Shaping a nanobody against a TetR/AcrR family regulator

The starting design is a nanobody of 119 residues with no clear seat on its target, a TetR/AcrR family transcriptional regulator from Spirochaetaceae. All structures here, and all verdicts on whether a substitution helps binding, come from computation rather than measurement.

Target sequence: MPKIIDHDKRKQEILKRAFVIFAQKGYQDTNLSYIADRCGISRPTLYLYFKDKEEIFYYAVKQMTEGMFRDYKDLFTDDGQSEMIKLKFICRDIIEKCYRKRDFFSCLADFLFQMKRQGKDYSRDIEKRTVGLIYLFSKLIRQGIQKGEFRKVPAKETAYQLFSLIEAFAFQIAMIEKFEPEGAVEVTISYLDSLSVACV

Starting nanobody: QVQLVESGGGLVQAGGSLRLSCTASGRTLSTLANAWFRQAPGKEREFLATVDTSSGSAYYMDSVKGRFTISRDKGKNTVYLQMDSLKPEDTAVYYCTALVRDGSVKTYWGQGTQVTVSS

Folding the sequences together gives this model.
Amino acid sequence: MPKIIDHDKRKQEILKRAFVIFAQKGYQDTNLSYIADRCGISRPTLYLYFKDKEEIFYYAVKQMTEGMFRDYKDLFTDDGQSEMIKLKFICRDIIEKCYRKRDFFSCLADFLFQMKRQGKDYSRDIEKRTVGLIYLFSKLIRQGIQKGEFRKVPAKETAYQLFSLIEAFAFQIAMIEKFEPEGAVEVTISYLDSLSVACV
Amino acid sequence: QVQLVESGGGLVQAGGSLRLSCTASGRTLSTLANAWFRQAPGKEREFLATVDTSSGSAYYMDSVKGRFTISRDKGKNTVYLQMDSLKPEDTAVYYCTALVRDGSVKTYWGQGTQVTVSS
């Protein structure tokens, strides 16, 4: 019988492996031959799935962010919990993920800086991810306001403030060798508590 | 699997107090939060209060804030709802929940306990 290859599954497996390699070696020091070798495939076979290293890296980032959304899907629609608890869980989980993946985030920053020098602008792709997370926070905040869990705050602006706080912690996690992620979680939780109707 | 059993419901006069209990039994991997909901006849289910299991922080809806208190006894896997200054509008079936990490995040619901507040 001819071998049946699920190309979508193989593509996802390559991206998972590449993500780890990029985090370990950095973008510049990673090459296609090394990725192919670590995946147990030839370099020509790798080109069946991706045009170049830049495309592999782009989709590795995309797969990571989509995986994050998938992780929150059930909680986002859960009617058995308050919007405050949903936000606290999501924000804690995001900060913990930033810590676990800090080497990759350092690699991403280097990649974006490098691409900008080459005249390649990923600003729109970055903005798309930013807008998606702000939308998620904004929706939970609006629902919490409607349910009376939160003070009447401007939901979009508050979601942006929350995003900016998390982004600042992600930067500190990447740049400060012994940064304590639990401190960042506590500050973020304190911010969320300040949105509560009970906070006066 | 987690089973939640509410108790402490009943009939009480307006201005009175009642304490609901909700005891978790079965195998639990990680409880993230507990919450209380209620449903009056002909109305949608309404969130009332929640408590975070790690910090013990509690959050309340305006309709019950200052009158209801949620608390936990971690040693007994029990969550409580102390209801004071009860009003006829508080008449409903009260449900407890547990938000549990069991591979994914899942919510378990109790069967409910009736609270009736007479004028």

Residues are numbered sequentially along each chain, not by an antibody scheme. Each variant is compared with the parent sequence, meaning the best design so far.

Problem: What does T107K, in the nanobody's CDR3, do?

Solution: Predicted binding is reduced. Lysine replaces a short hydroxyl side chain with a long, positive one, but neither version settles on the target, so contacts cannot explain the drop.

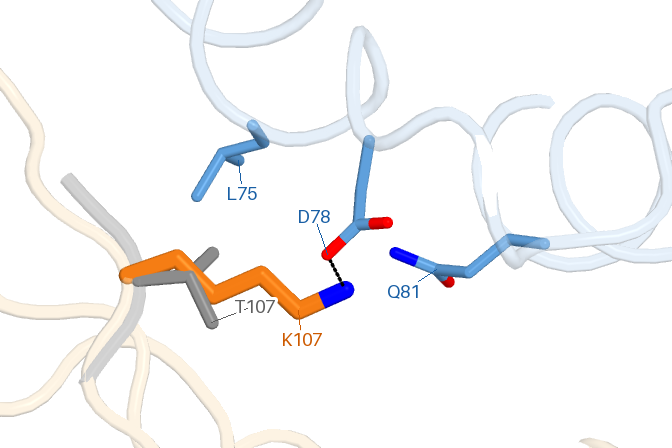
T107K near target Leu75, Asp78 and Gln81, with the old side chain gray, the new one orange and target residues blue. Only one of the repeated predictions is pictured each time, with dashes for its possible hydrogen bonds; only those that persist from model to model count as bonds in the text.

Problem: How does D52S in CDR2 fare?

Solution: It lowers predicted binding. A negative charge is removed, but with placement still uncertain, no particular interaction can be blamed.

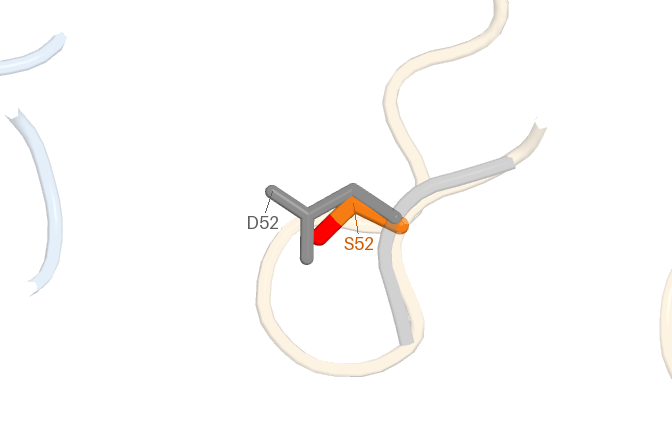
D52S, with no target residue close enough to draw.

Problem: What follows from T107A in CDR3?

Solution: Predicted binding falls. Alanine, like lysine, lacks threonine's hydroxyl, a tentative clue while the complex remains undefined. The starting design is still the parent.

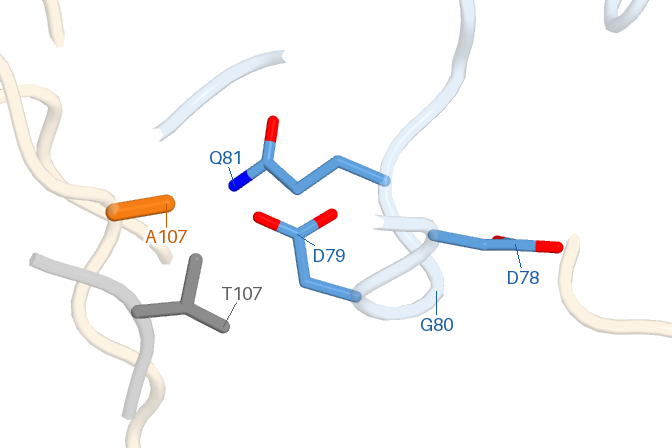
T107A beside target Asp78, Asp79, Gly80 and Gln81.

Problem: What is the effect of S57R in CDR2?

Solution: Predicted binding is improved, and a definite pose emerges. Arg57 forms a salt bridge with target Asp193, which plausibly anchors the nanobody despite the nearby positive charge of target Lys88. S57R joins the parent sequence.

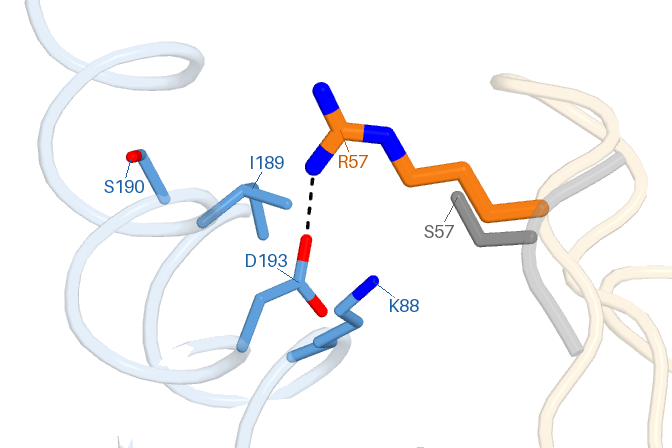
S57R among target Lys88, Ile189, Ser190 and Asp193.

Problem: How does the design respond to T97S in CDR3?

Solution: Predicted binding is greatly reduced. Thr97 hydrogen-bonds to the backbone of target Gly80, whereas the variant has no reliable placement. Serine retains a hydroxyl, so threonine's methyl group may be needed to orient it or support the loop.

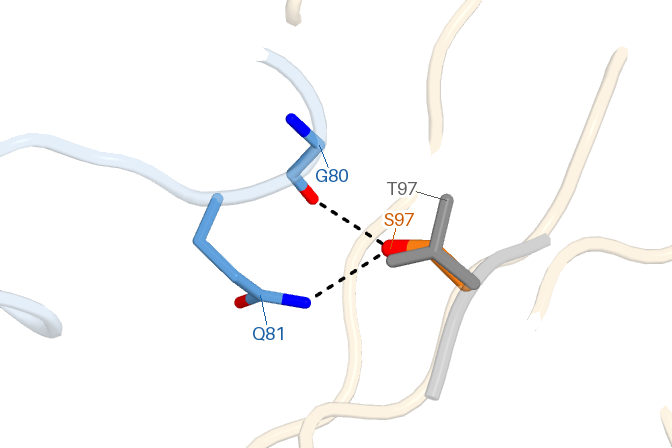
T97S next to target Gly80 and Gln81.

Problem: What comes of the CDR3 charge reversal R101E?

Solution: It sharply reduces predicted binding. Arg101 lies against target Phe89, and with glutamate the pose becomes uncertain. The shorter side chain probably covers that ring less well and brings a negative charge toward target Asp93.

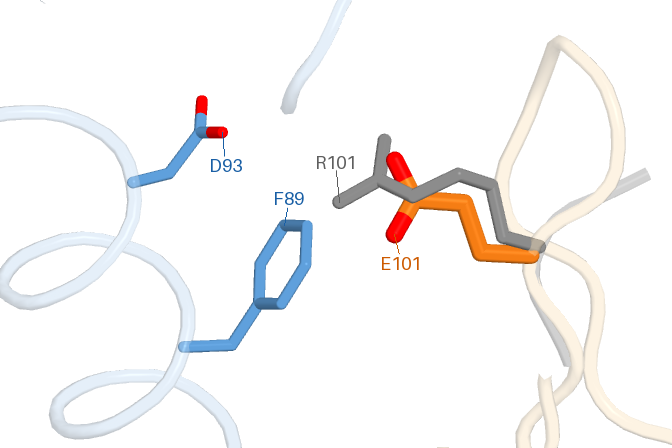
R101E with target Phe89 and Asp93.

Problem: How does R57Y in CDR2 compare?

Solution: Predicted binding drops steeply, and the nanobody loses its defined position. Tyrosine avoids the repulsion from target Lys88 but cannot form a salt bridge with target Asp193. Since serine also leaves the pose unsettled, that charge pair appears to matter more.

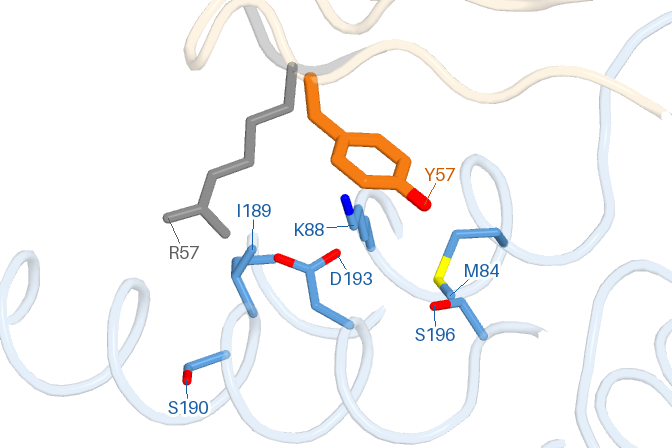
R57Y near target Met84, Lys88, Ile189 and Asp193.

Problem: What does V105I in CDR3 do?

Solution: Predicted binding is essentially unchanged. Both branched, nonpolar side chains touch target Phe89, and the extra carbon seems to add little. The parent keeps Val105.

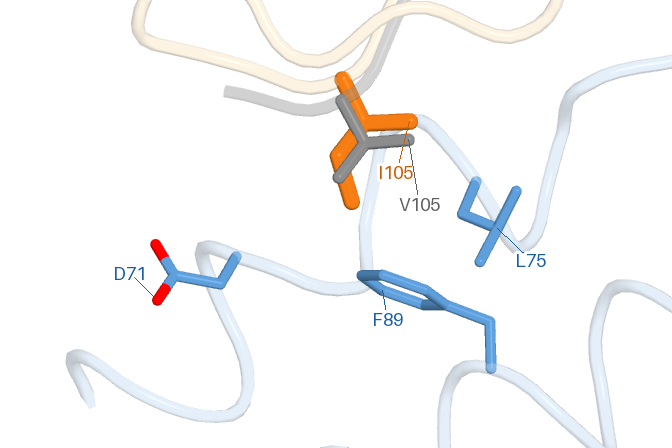
V105I with target Asp71, Leu75 and Phe89.

Problem: What happens with S54N in CDR2?

Solution: Predicted binding is reduced. Ser54 hydrogen-bonds to target Arg92, while the asparagine variant cannot be placed with confidence. Its larger amide may suit this loop poorly, though the contacts do not establish the cause.

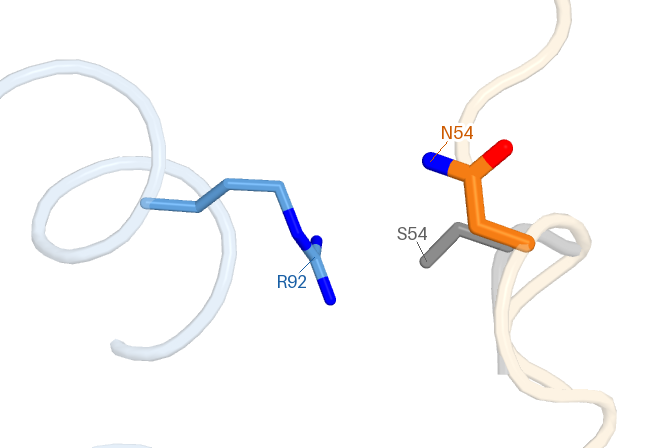
S54N beside target Arg92.

Problem: How does L99D in CDR3 fare?

Solution: The loss in predicted binding is large, and no dependable pose remains. Leu99 nestles against target Leu75 and Gln81. Aspartate removes that nonpolar surface and would probably bury a charge, which is costly without a partner.

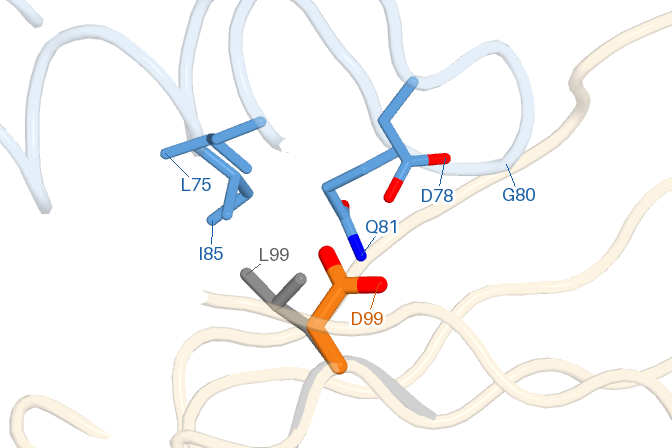
L99D among target Leu75, Asp78, Gly80, Gln81 and Ile85.

Problem: What is the effect of L32I in CDR1?

Solution: Predicted binding improves. Both isomers rest on target Phe89, so the contacts alone do not explain the gain. Isoleucine's branching may fit the ring or steady the loop better. L32I is carried forward alongside S57R.

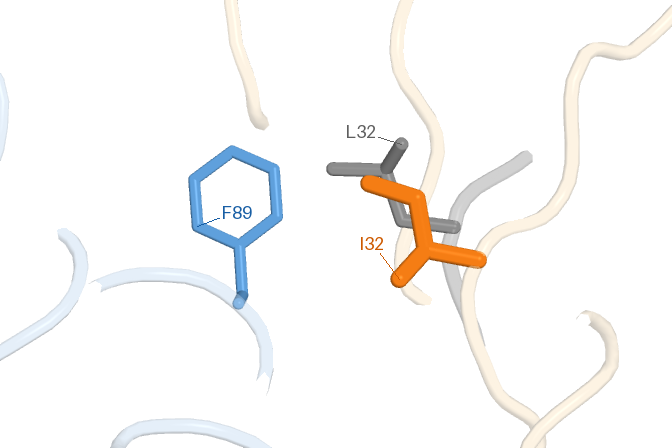
L32I next to target Phe89.

Problem: What does T107S in CDR3 do?

Solution: It improves predicted binding and enters the parent sequence. Thr107 hydrogen-bonds to target Asp78 and touches target Gly80. Ser107 keeps these contacts and adds hydrogen bonds from its own backbone to Asp78 and to the backbone of Gly80. Shedding the methyl while keeping the hydroxyl may let it sit closer to this target loop.

Elsewhere, nanobody Arg45 gains a salt bridge with target Asp79, and nanobody Tyr59 meets target Ile85. Against that, nanobody Phe47 leaves target Glu149, and nanobody Arg101 nears the like-charged target Lys97.

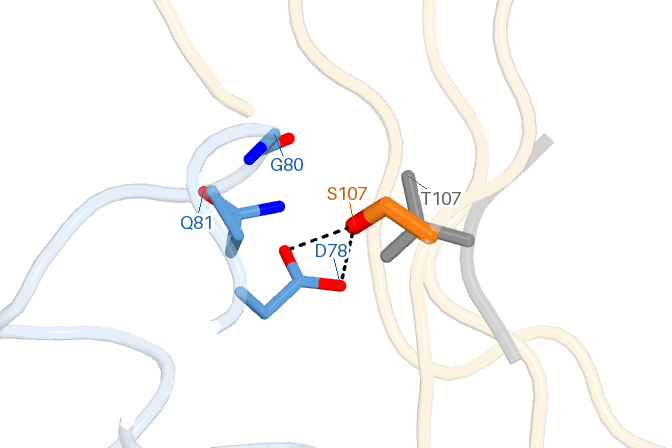
T107S with target Asp78, Gly80 and Gln81.

Problem: What follows from A33I in CDR1?

Solution: Predicted binding is much reduced. Ala33 touches target Ile85, and isoleucine reaches target Lys88 and Phe89 as well, but the pose shifts. Nanobody Asp52 gains a salt bridge with target Arg92, while nanobody Arg45 and Thr50 lose their bonds to target Asp79 and Gln81, respectively. The extra bulk seems to lever the nanobody out of a better arrangement.

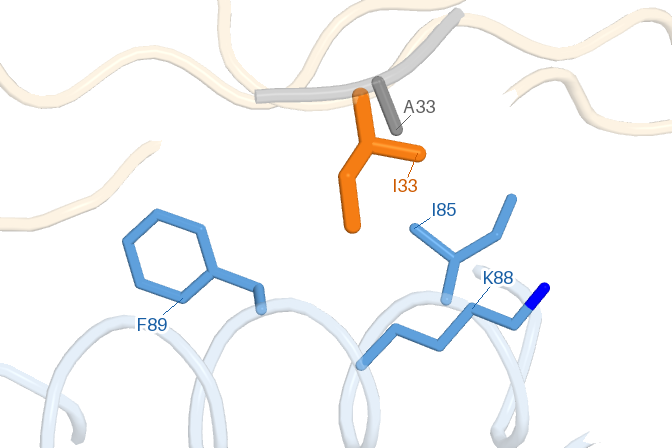
A33I with target Ile85, Lys88 and Phe89.

Problem: How does the design respond to S54P in CDR2?

Solution: Predicted binding stays about the same. In this parent, Ser54 only grazes target Arg92, and proline does likewise. A hydroxyl thus seems dispensable here, and the earlier asparagine result may reflect shape or the different parent. Ser54 stays.

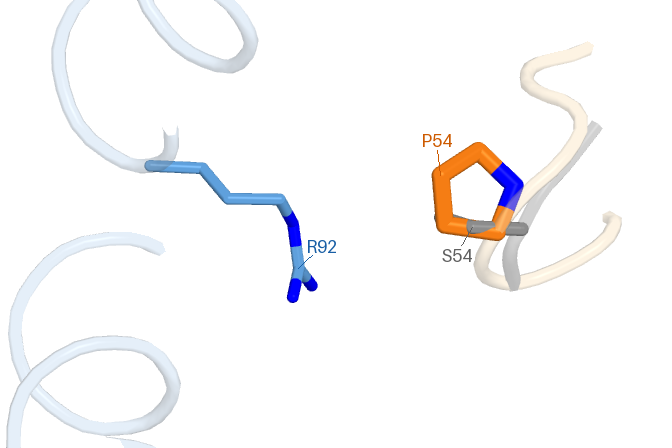
S54P beside target Arg92.

Problem: How does S107Y in CDR3 compare?

Solution: Predicted binding is heavily reduced. Tyrosine hydrogen-bonds to the backbone of target Leu75 and leans on target Leu75, Gly80 and Gln81, but gives up serine's bonds to Asp78 and Gly80. Nanobody Arg45 and Trp109 also lose hold of target Asp79, and nanobody Leu99 parts from Gln81. The ring probably crowds a spot suited to a small hydroxyl side chain.

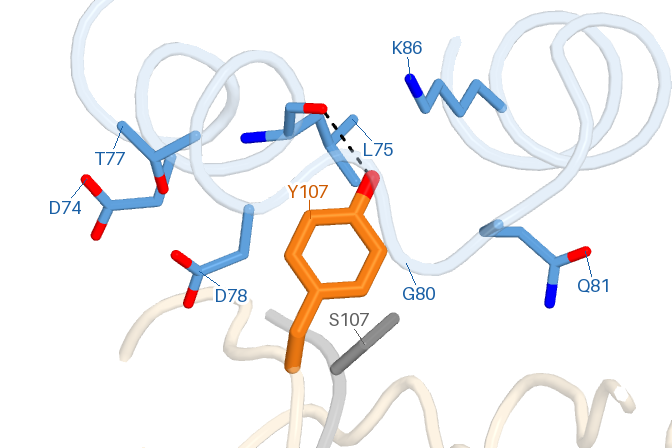
S107Y among target Leu75, Asp78, Gly80 and Gln81.

Problem: What comes of T50E in CDR2?

Solution: It reduces predicted binding. Glutamate still touches target Ile85 but trades threonine's hydrogen bond to target Gln81 for bonds to the side chain and backbone of target Ser82. CDR3 gains hydrogen bonds to target Gln81 and Asp71, yet nanobody Arg45 loses its salt bridge with target Asp79, and nanobody Arg57 and Tyr59 lose packing against target Asp193 and Met84, respectively. The new bonds apparently do not repay those losses.

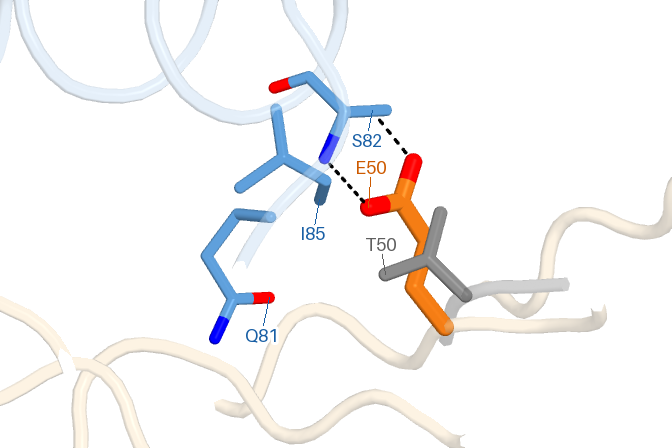
T50E with target Gln81, Ser82 and Ile85.

Problem: What does D102S in CDR3 do?

Solution: Predicted binding is about unchanged. Neither residue makes lasting contact with the target, which probably explains why the charge matters little. Asp102 is retained.

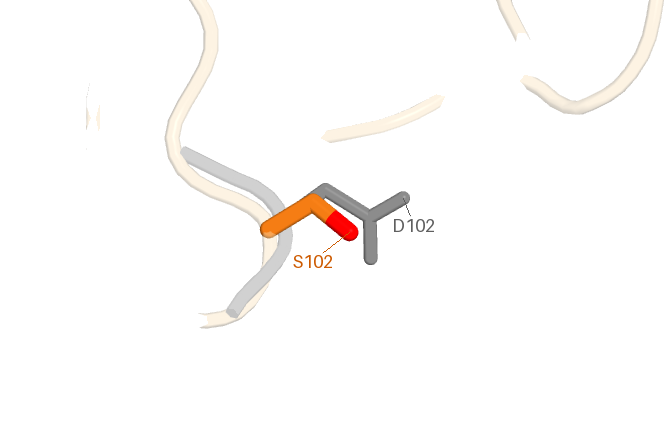
D102S, with no target residue close enough to draw.

The best design overall carries L32I, S57R and T107S. Its predicted binding is greatly improved over the start, although the modelled interface is only moderately certain.

Final nanobody: QVQLVESGGGLVQAGGSLRLSCTASGRTLSTIANAWFRQAPGKEREFLATVDTSSGRAYYMDSVKGRFTISRDKGKNTVYLQMDSLKPEDTAVYYCTALVRDGSVKSYWGQGTQVTVSS

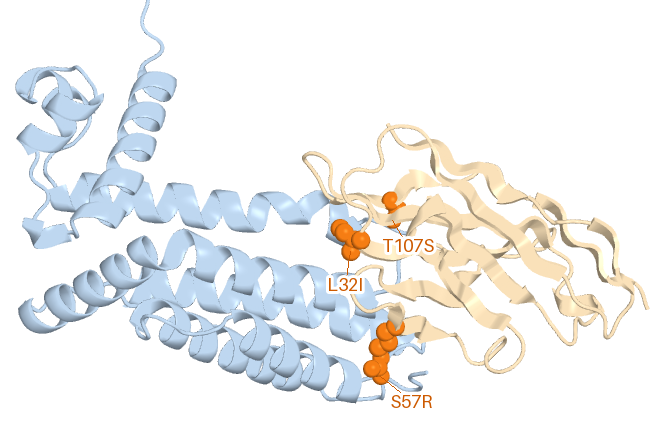
The final complex, with the target pale blue, the nanobody pale orange and the side chains that differ from the start as orange spheres.

On the target's loop from Asp78 to Ser82, the predictions favor short hydroxyl side chains: nanobody Ser107 for Asp78 and Gly80, Thr97 for Gly80, and Thr50 for Gln81. The nanobody framework also contributes, with Phe37, Phe47 and Trp109 covering the loop and Arg45 pairing with target Asp79.

On the target's helices, they favor nonpolar packing of the right size: nanobody Ile32 and Val105 against Phe89, Leu99 against Leu75, and a small Ala33 against Ile85. They also favor long, positive side chains facing acidic ones, with nanobody Arg57 at target Asp193 and Arg101 at target Asp93, beside Phe89. Nanobody Tyr59 adds hydrogen bonds to target Lys88 and Asp193.

The predictions disfavor added bulk at nanobody positions 33 and 107, acidic residues at 50, 99 and 101, serine at 97, asparagine at 54, and giving up Arg57. Isoleucine at 105, proline at 54 and serine at 102 are tolerated without gain. New contacts appear most useful when they leave the existing hold on the target's loop intact.